User: How does a nanobody grip a site that mixes small hydrophobic side chains and exposed backbone with charges of both signs? The target is valyl-tRNA synthetase from Burkholderia, possibly just one domain of it.

Target sequence: MLAAIASGVLRDIRQAKSGAKVSMKAAVAVVRVGDTVKRLAALQQARDDLCDARHIGELVKAVSEPPCVDVTLG

Starting nanobody: QVQLVESGGGLVQAGGSLRLSCAASGSIPSDYDMGWYRQAPGKQRELVAAISSDGITVYADSVKGRFTISRDNAKNTVYLQMNSLKPGDTAVYYCNLLQQGGRGSSNYWGQGTQVTVSS

The two are predicted to dock like this:
């Protein structure tokens, strides 16, 4: 089962692609995720599946609240 | 209301080791994350490592296996053991404390300590 933070990241990627009017197969250059350490650690466990399945070039983590996700298409 | 003081930076040859310390003082929250960021000239600040109050850790890919974060909750202190240092690790290292639960100024930073790795 995918961790909740990973599901949120996937949703934000879909929204970015839809807003840019590009294919759901389009490459993602960078995803920047800010969250608590515990939620970032859970995301890291799903990292390979996320990055491979969505063609993410780089996943950048930061510790922050409130949570944030920034998607840069590429 | 939280003060962070870093120490342990300096000049070291490639392949060497350093240990950074960061002590928190003041109005310390009951639940907080601590971590280390670094910033090299002309680059964005990047997360190096962070550790939760109950010991869960996260690392940047570039330092995984070489750096180890730990904390001493009795002293409100976080440590970063940096082994197998490379010139690319040269940066100012900043200590960070993030208060859980989001109360006003929940994100605190130290002044930074310079780490320079020579080839």
């Amino acid at each position: 089962m995918l961790a909740a933070i990973a599901s949120g990241v996937l949703r934000d990627i879909r929204q970015a692609k839809s807003g840019a009017k590009v294919s759901m197969k389009a490459a993602v250059a960078v995803v920047r995720v800010g969250d608590t350490v515990k939620r970032l650690a859970a995301l890291q466990q799903a990292r390979d599946d996320l990055c491979d399945a969505r063609h993410i070039g780089e996943l950048v983590k930061a510790v922050s609240e409130p949570p944030c996700v920034d998607v840069t298409l590429g | 209301q939280v003060q962070l003081v870093e120490s342990g930076g300096g000049l070291v040859q490639a392949g060497g080791s350093l240990r950074l310390s960061c002590a928190a003082s003041g109005s310390i929250p009951s639940d907080y994350d601590m971590g280390w960021y670094r910033q090299a000239p002309g680059k964005q600040r990047e997360l190096v490592a962070a550790i939760s109050s109950d010991g869960i850790t996260v690392y940047a890919d570039s330092v995984k296996g070489r750096f180890t974060i730990s904390r001493d909750n009795a002293k409100n202190t976080v440590y970063l053991q940096m082994n197998s240092l490379k010139p690319g690790d040269t940066a100012v290292y900043y200590c960070n404390l993030l208060q859980q639960g989001g109360r006003g100024s929940s994100n605190y930073w130290g002044q930074g300590t310079q780490v320079t790795v020579s080839s």

Reply: It has to cover greasy patches while giving nearby polar groups suitable partners. All structures and outcomes here are computed, with effects on binding inferred from modelled complexes rather than measured. Numbering is sequential along each chain, not an antibody scheme.

At the start, the binder's CDR1 and CDR2 meet a target helix around V37 and K38. Its framework lies against the target strand from K61 to V63, and CDR3 reaches the following loop at S64 and E65. Each mutant is built on, and compared with, the incumbent, the best design so far.

User: What does L98→D do in CDR3?

Reply: It is predicted to be harmless, and the incumbent stays. Leucine packs against the target's V63 and S64, whereas aspartate only grazes V63. The binder's D33 also loses its hydrogen bond to the target's V37 backbone. The contacts don't explain why these losses cost so little.

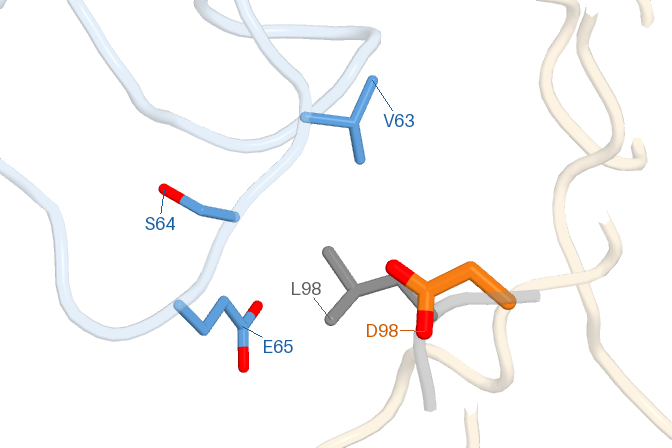
L98→D beside target V63, S64 and E65, with the old side chain gray, the new one orange and target residues blue. Here and below, any dashes link polar atoms that lie close in one sampled model; only those that persist from model to model count as bonds in the text.

User: And Y32→H in CDR1?

Reply: The predicted effect is positive, and this mutant becomes the incumbent. Neither tyrosine nor histidine touches the target steadily. Elsewhere, the binder's D33 gains packing against target V63, and its I56 and V58 against target V37. The smaller ring may help indirectly, by letting neighboring residues settle closer.

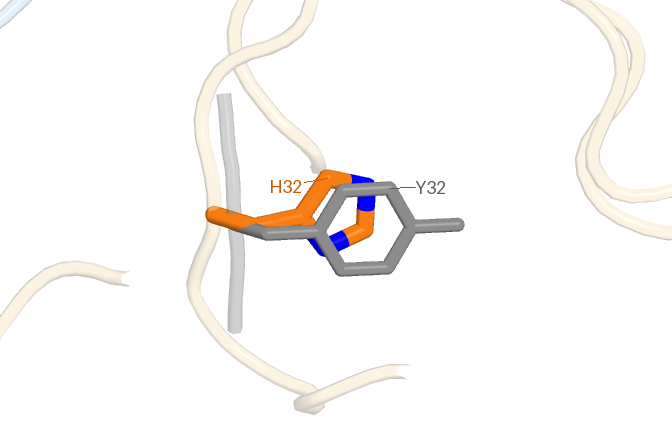
Y32→H, with no target residue near enough to draw.

User: What about S52→K with T57→Y in CDR2?

Reply: The pair is predicted to destabilize the complex severely. In the incumbent, S52 fits against the target's V37 and K38, while T57 brushes V37 and A41. The mutant has no reliable binding pose. Added bulk, or a lysine facing target K38, could be responsible, but the edits aren't separated.

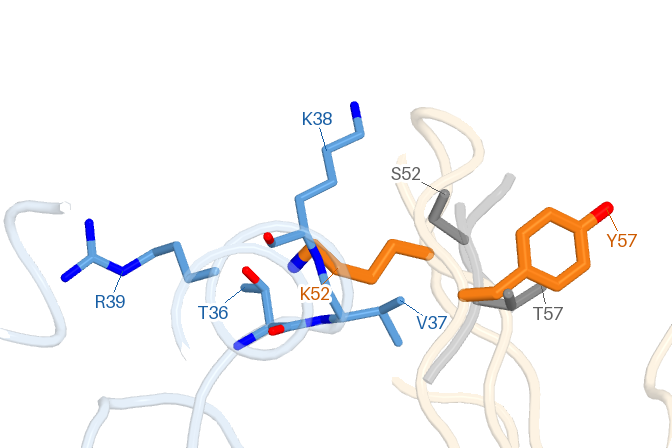
S52→K and T57→Y laid onto the incumbent's pose, near target T36, V37, K38 and R39.

User: How does D33→L fare in CDR1?

Reply: It is predicted to be very harmful. Aspartate hydrogen-bonds to the target's V37 backbone and packs against V37 and V63, while leucine yields no trustworthy pose. V37 lies at the start of a helix, where backbone NH groups often lack partners. A carboxylate can satisfy them, and leucine cannot.

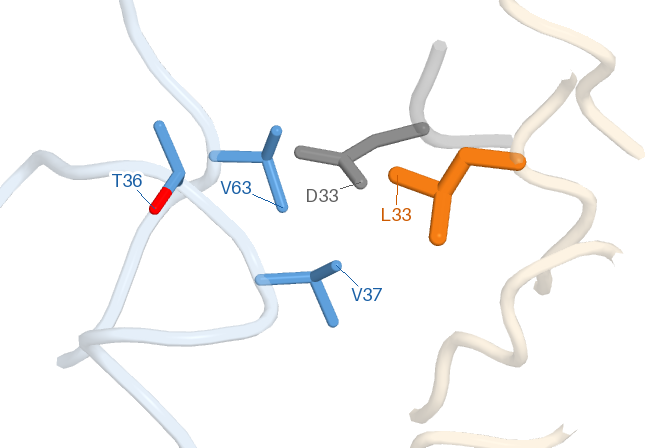
D33→L near target T36, V37 and V63.

User: Suppose D33→T comes with S52→E?

Reply: The predicted effect is negative. Threonine loses the backbone hydrogen bond and hardly reaches the target's V37 and V63. Glutamate keeps serine's packing against target V37 and K38 but forms no salt bridge. The binder's I56 also slips off V37, and its L98 off V63 and S64. Either edit could contribute.

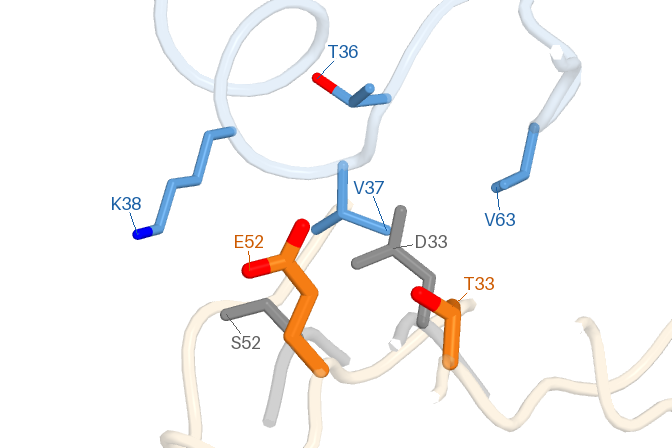
S52→E and D33→T near target T36, V37, K38 and V63.

User: What happens with S52→R alone?

Reply: It is predicted to destabilize the complex greatly. Serine's fit against the target's V37 and K38 gives way to a model with no dependable pose. Both mutants with a long cation here lose the pose, while the one with glutamate keeps it, suggesting that repulsion from target K38 matters beyond size.

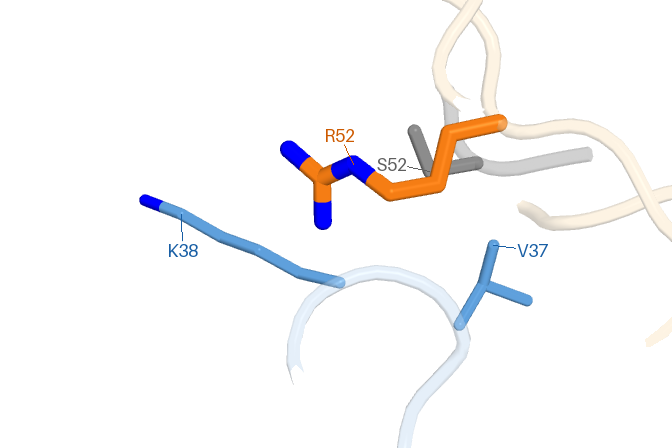
S52→R beside target V37 and K38.

User: And V58→W in CDR2 with Q100→E in CDR3?

Reply: Here the predicted effect is strongly negative. In the incumbent, valine nestles against the target's V37, L40 and A41, and glutamine rests on T36. The mutant cannot be placed with confidence. Tryptophan may overfill the helix surface, or glutamate may repel the target's E65.

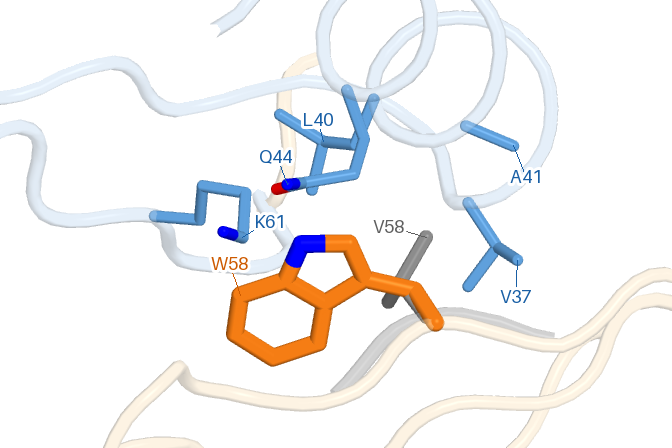
V58→W laid onto the incumbent's pose, near target V37, L40, A41, Q44 and K61.

User: What comes of P29→S in CDR1 with Q100→R?

Reply: They are predicted to be helpful, giving a new incumbent that also retains H32. Position 29 has no steady target contact before or after. Position 100 trades packing on target T36 for a salt bridge with target E65, and the binder's S105 now packs against E65 too. The charge pair is the likelier explanation, though P29→S may contribute.

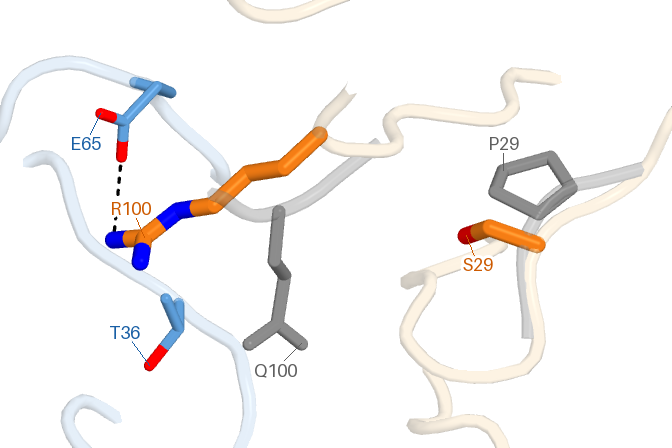
Q100→R and P29→S, with target T36 and E65.

User: How about I56→E in CDR2 with R100→N?

Reply: This mutant is predicted to be highly harmful. Isoleucine packs against the target's V37 and K38, but glutamate scarcely meets either, despite the lysine's opposite charge. Asparagine touches target E65 without arginine's salt bridge. The binder's S52 also loses target K38, and its S105 loses E65. Weakening both regions at once may explain the large drop.

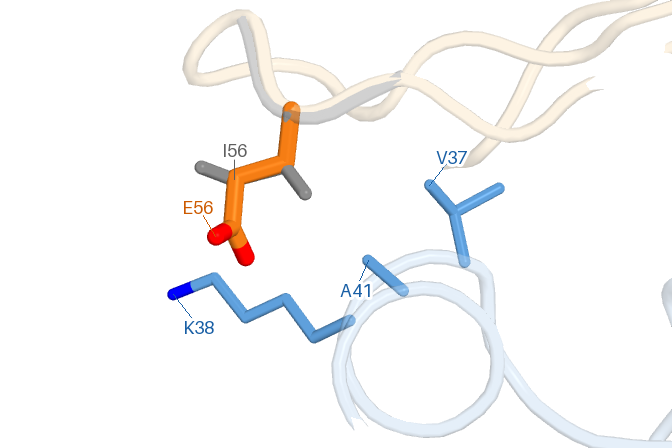
I56→E near target V37, K38 and A41.

User: And L98→I with R100→N?

Reply: The combination is predicted to destabilize the complex. Leucine spans the target's V63, S64 and E65, while isoleucine keeps only V63. Asparagine gives up the salt bridge and just skims target T36 and E65. The drop is smaller than when R100→N accompanies I56→E, hinting that I56→E carries its own cost.

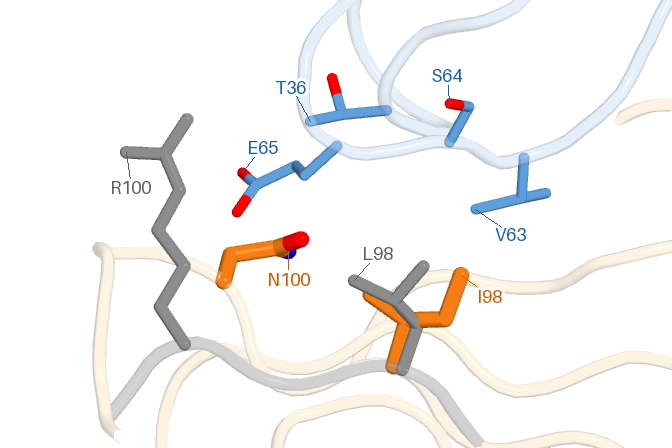
L98→I and R100→N near target T36, V63, S64 and E65.

User: What does D33→N do?

Reply: Its predicted effect is negative. Asparagine still packs against the target's V37 and V63, but the backbone hydrogen bond disappears. The binder's R100 gains packing on target E65, while its S52, V58 and L98 lose target K38, V37 and E65, respectively. Since the two side chains have nearly the same shape, the charged carboxylate appears to be what counts.

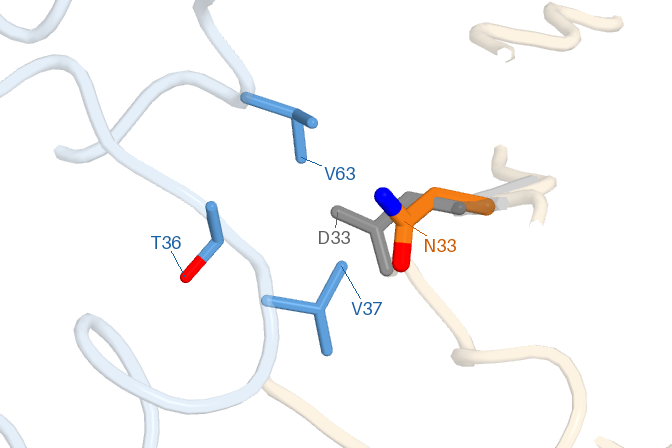
D33→N near target T36, V37 and V63.

User: What about I51→P in CDR2?

Reply: It is predicted to be harmful. Both residues only graze target V37, but their neighbors rearrange. The binder's A50 gains packing on target V37, its I56 shifts from V37 to A41, and its T57 backbone hydrogen-bonds to Q44. Meanwhile, target K38 loses both its contact with binder S52 and its salt bridge with binder D54. Proline may distort the backbone that positions CDR2.

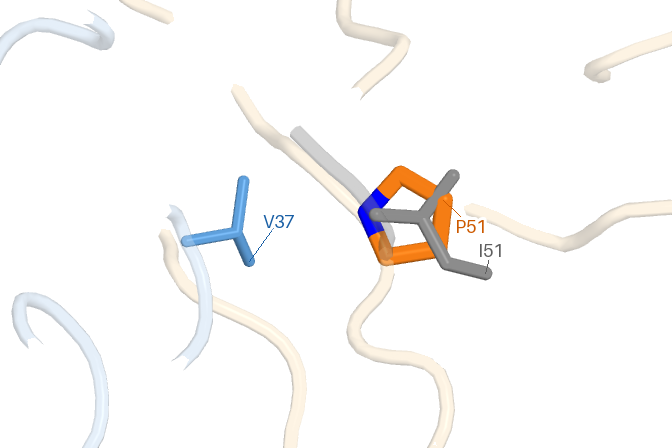
I51→P beside target V37.

User: How does R100→S fare?

Reply: The edit is predicted to destabilize the complex. Serine hydrogen-bonds to the target's E65 in place of arginine's salt bridge, and the binder's S105 no longer packs there. As a lone edit, this supports arginine's value: a neutral hydrogen bond seems a poor substitute for the charge pair.

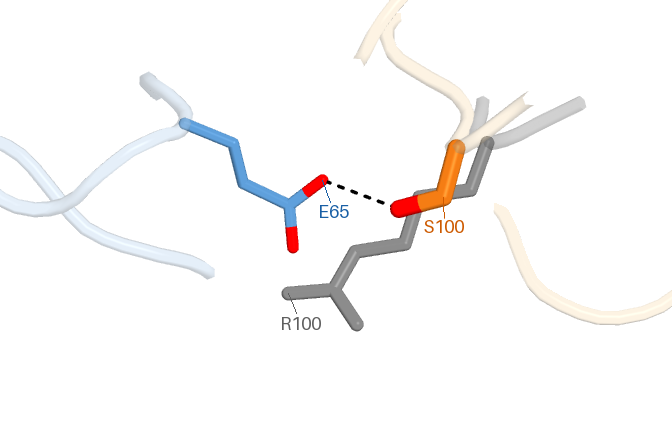
R100→S beside target E65.

User: And L98→I by itself?

Reply: The predicted effect is neutral, so the incumbent keeps leucine. Isoleucine holds on to the target's V63 and lets go of S64 and E65, contacts that seem dispensable. This points to R100→N as the main cost when those two edits are combined.

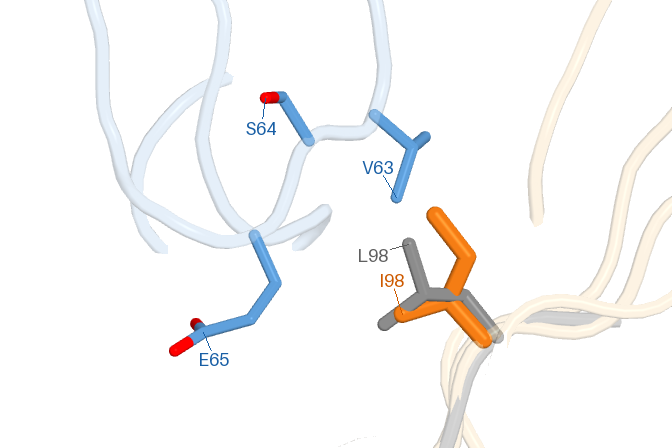
L98→I near target V63, S64 and E65.

User: What happens with I51→Y?

Reply: It is predicted to be harmless, without displacing the incumbent. Tyrosine, like isoleucine, hardly meets target V37. The binder's S52 loses target K38 and its I56 loses V37, as with proline, but the D54 salt bridge survives. That bridge, or an undistorted backbone, may explain the difference.

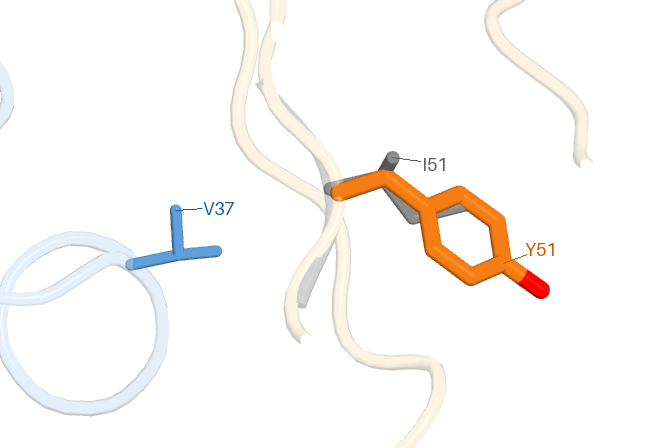
I51→Y beside target V37.

User: And V58→F with Y59→E in CDR2?

Reply: Together they have a negative predicted effect. Valine packs against the target's V37, L40 and A41, while phenylalanine shifts to L40, Q44 and K61. Tyrosine's backbone hydrogen bond to target K61 is gone, and glutamate only brushes Q44. The binder's I56 also loses target V37, and its D61 loses a salt bridge to target K61. The larger ring may displace this stretch, but neither edit is isolated.

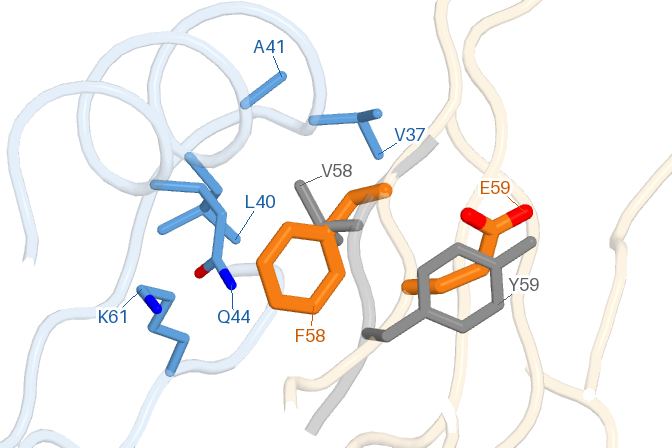
V58→F and Y59→E near target V37, L40, A41, Q44 and K61.

User: Which design is best overall?

Reply: The incumbent carrying P29→S, Y32→H and Q100→R. Its predicted binding is far better than the starting design's, though the modelled interface is only moderately confident.

Its sequence: QVQLVESGGGLVQAGGSLRLSCAASGSISSDHDMGWYRQAPGKQRELVAAISSDGITVYADSVKGRFTISRDNAKNTVYLQMNSLKPGDTAVYYCNLLQRGGRGSSNYWGQGTQVTVSS

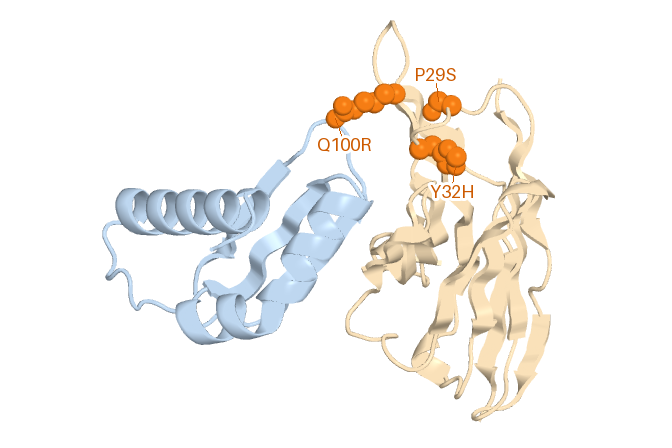
The final complex, with the target pale blue, the binder pale orange and side chains that differ from the start as orange spheres.

User: So what does this target want from a binder?

Reply: The predictions favor aspartate at binder position 33, accepting a hydrogen bond from the target's V37 backbone, and arginine at 100, pairing with target E65. Along the target helix, they favor a small serine at 52 and aliphatic side chains at 56 and 58, although the evidence for those two comes from paired edits. Histidine at 32 seems to help indirectly.

Other modelled contacts are never edited directly. The binder's D54 pairs with target K38, and its D61 with target R47 and K61. Its Y37 hydrogen-bonds to the target's V63 backbone, and its L47 covers target K61 and A62.

Position 98 tolerates both substitutions tried, and 51 accepts tyrosine. The predictions argue against neutral residues at 33 or 100, long cations at 52, proline at 51 and, less certainly, glutamate at 56 or large aromatic rings at 58.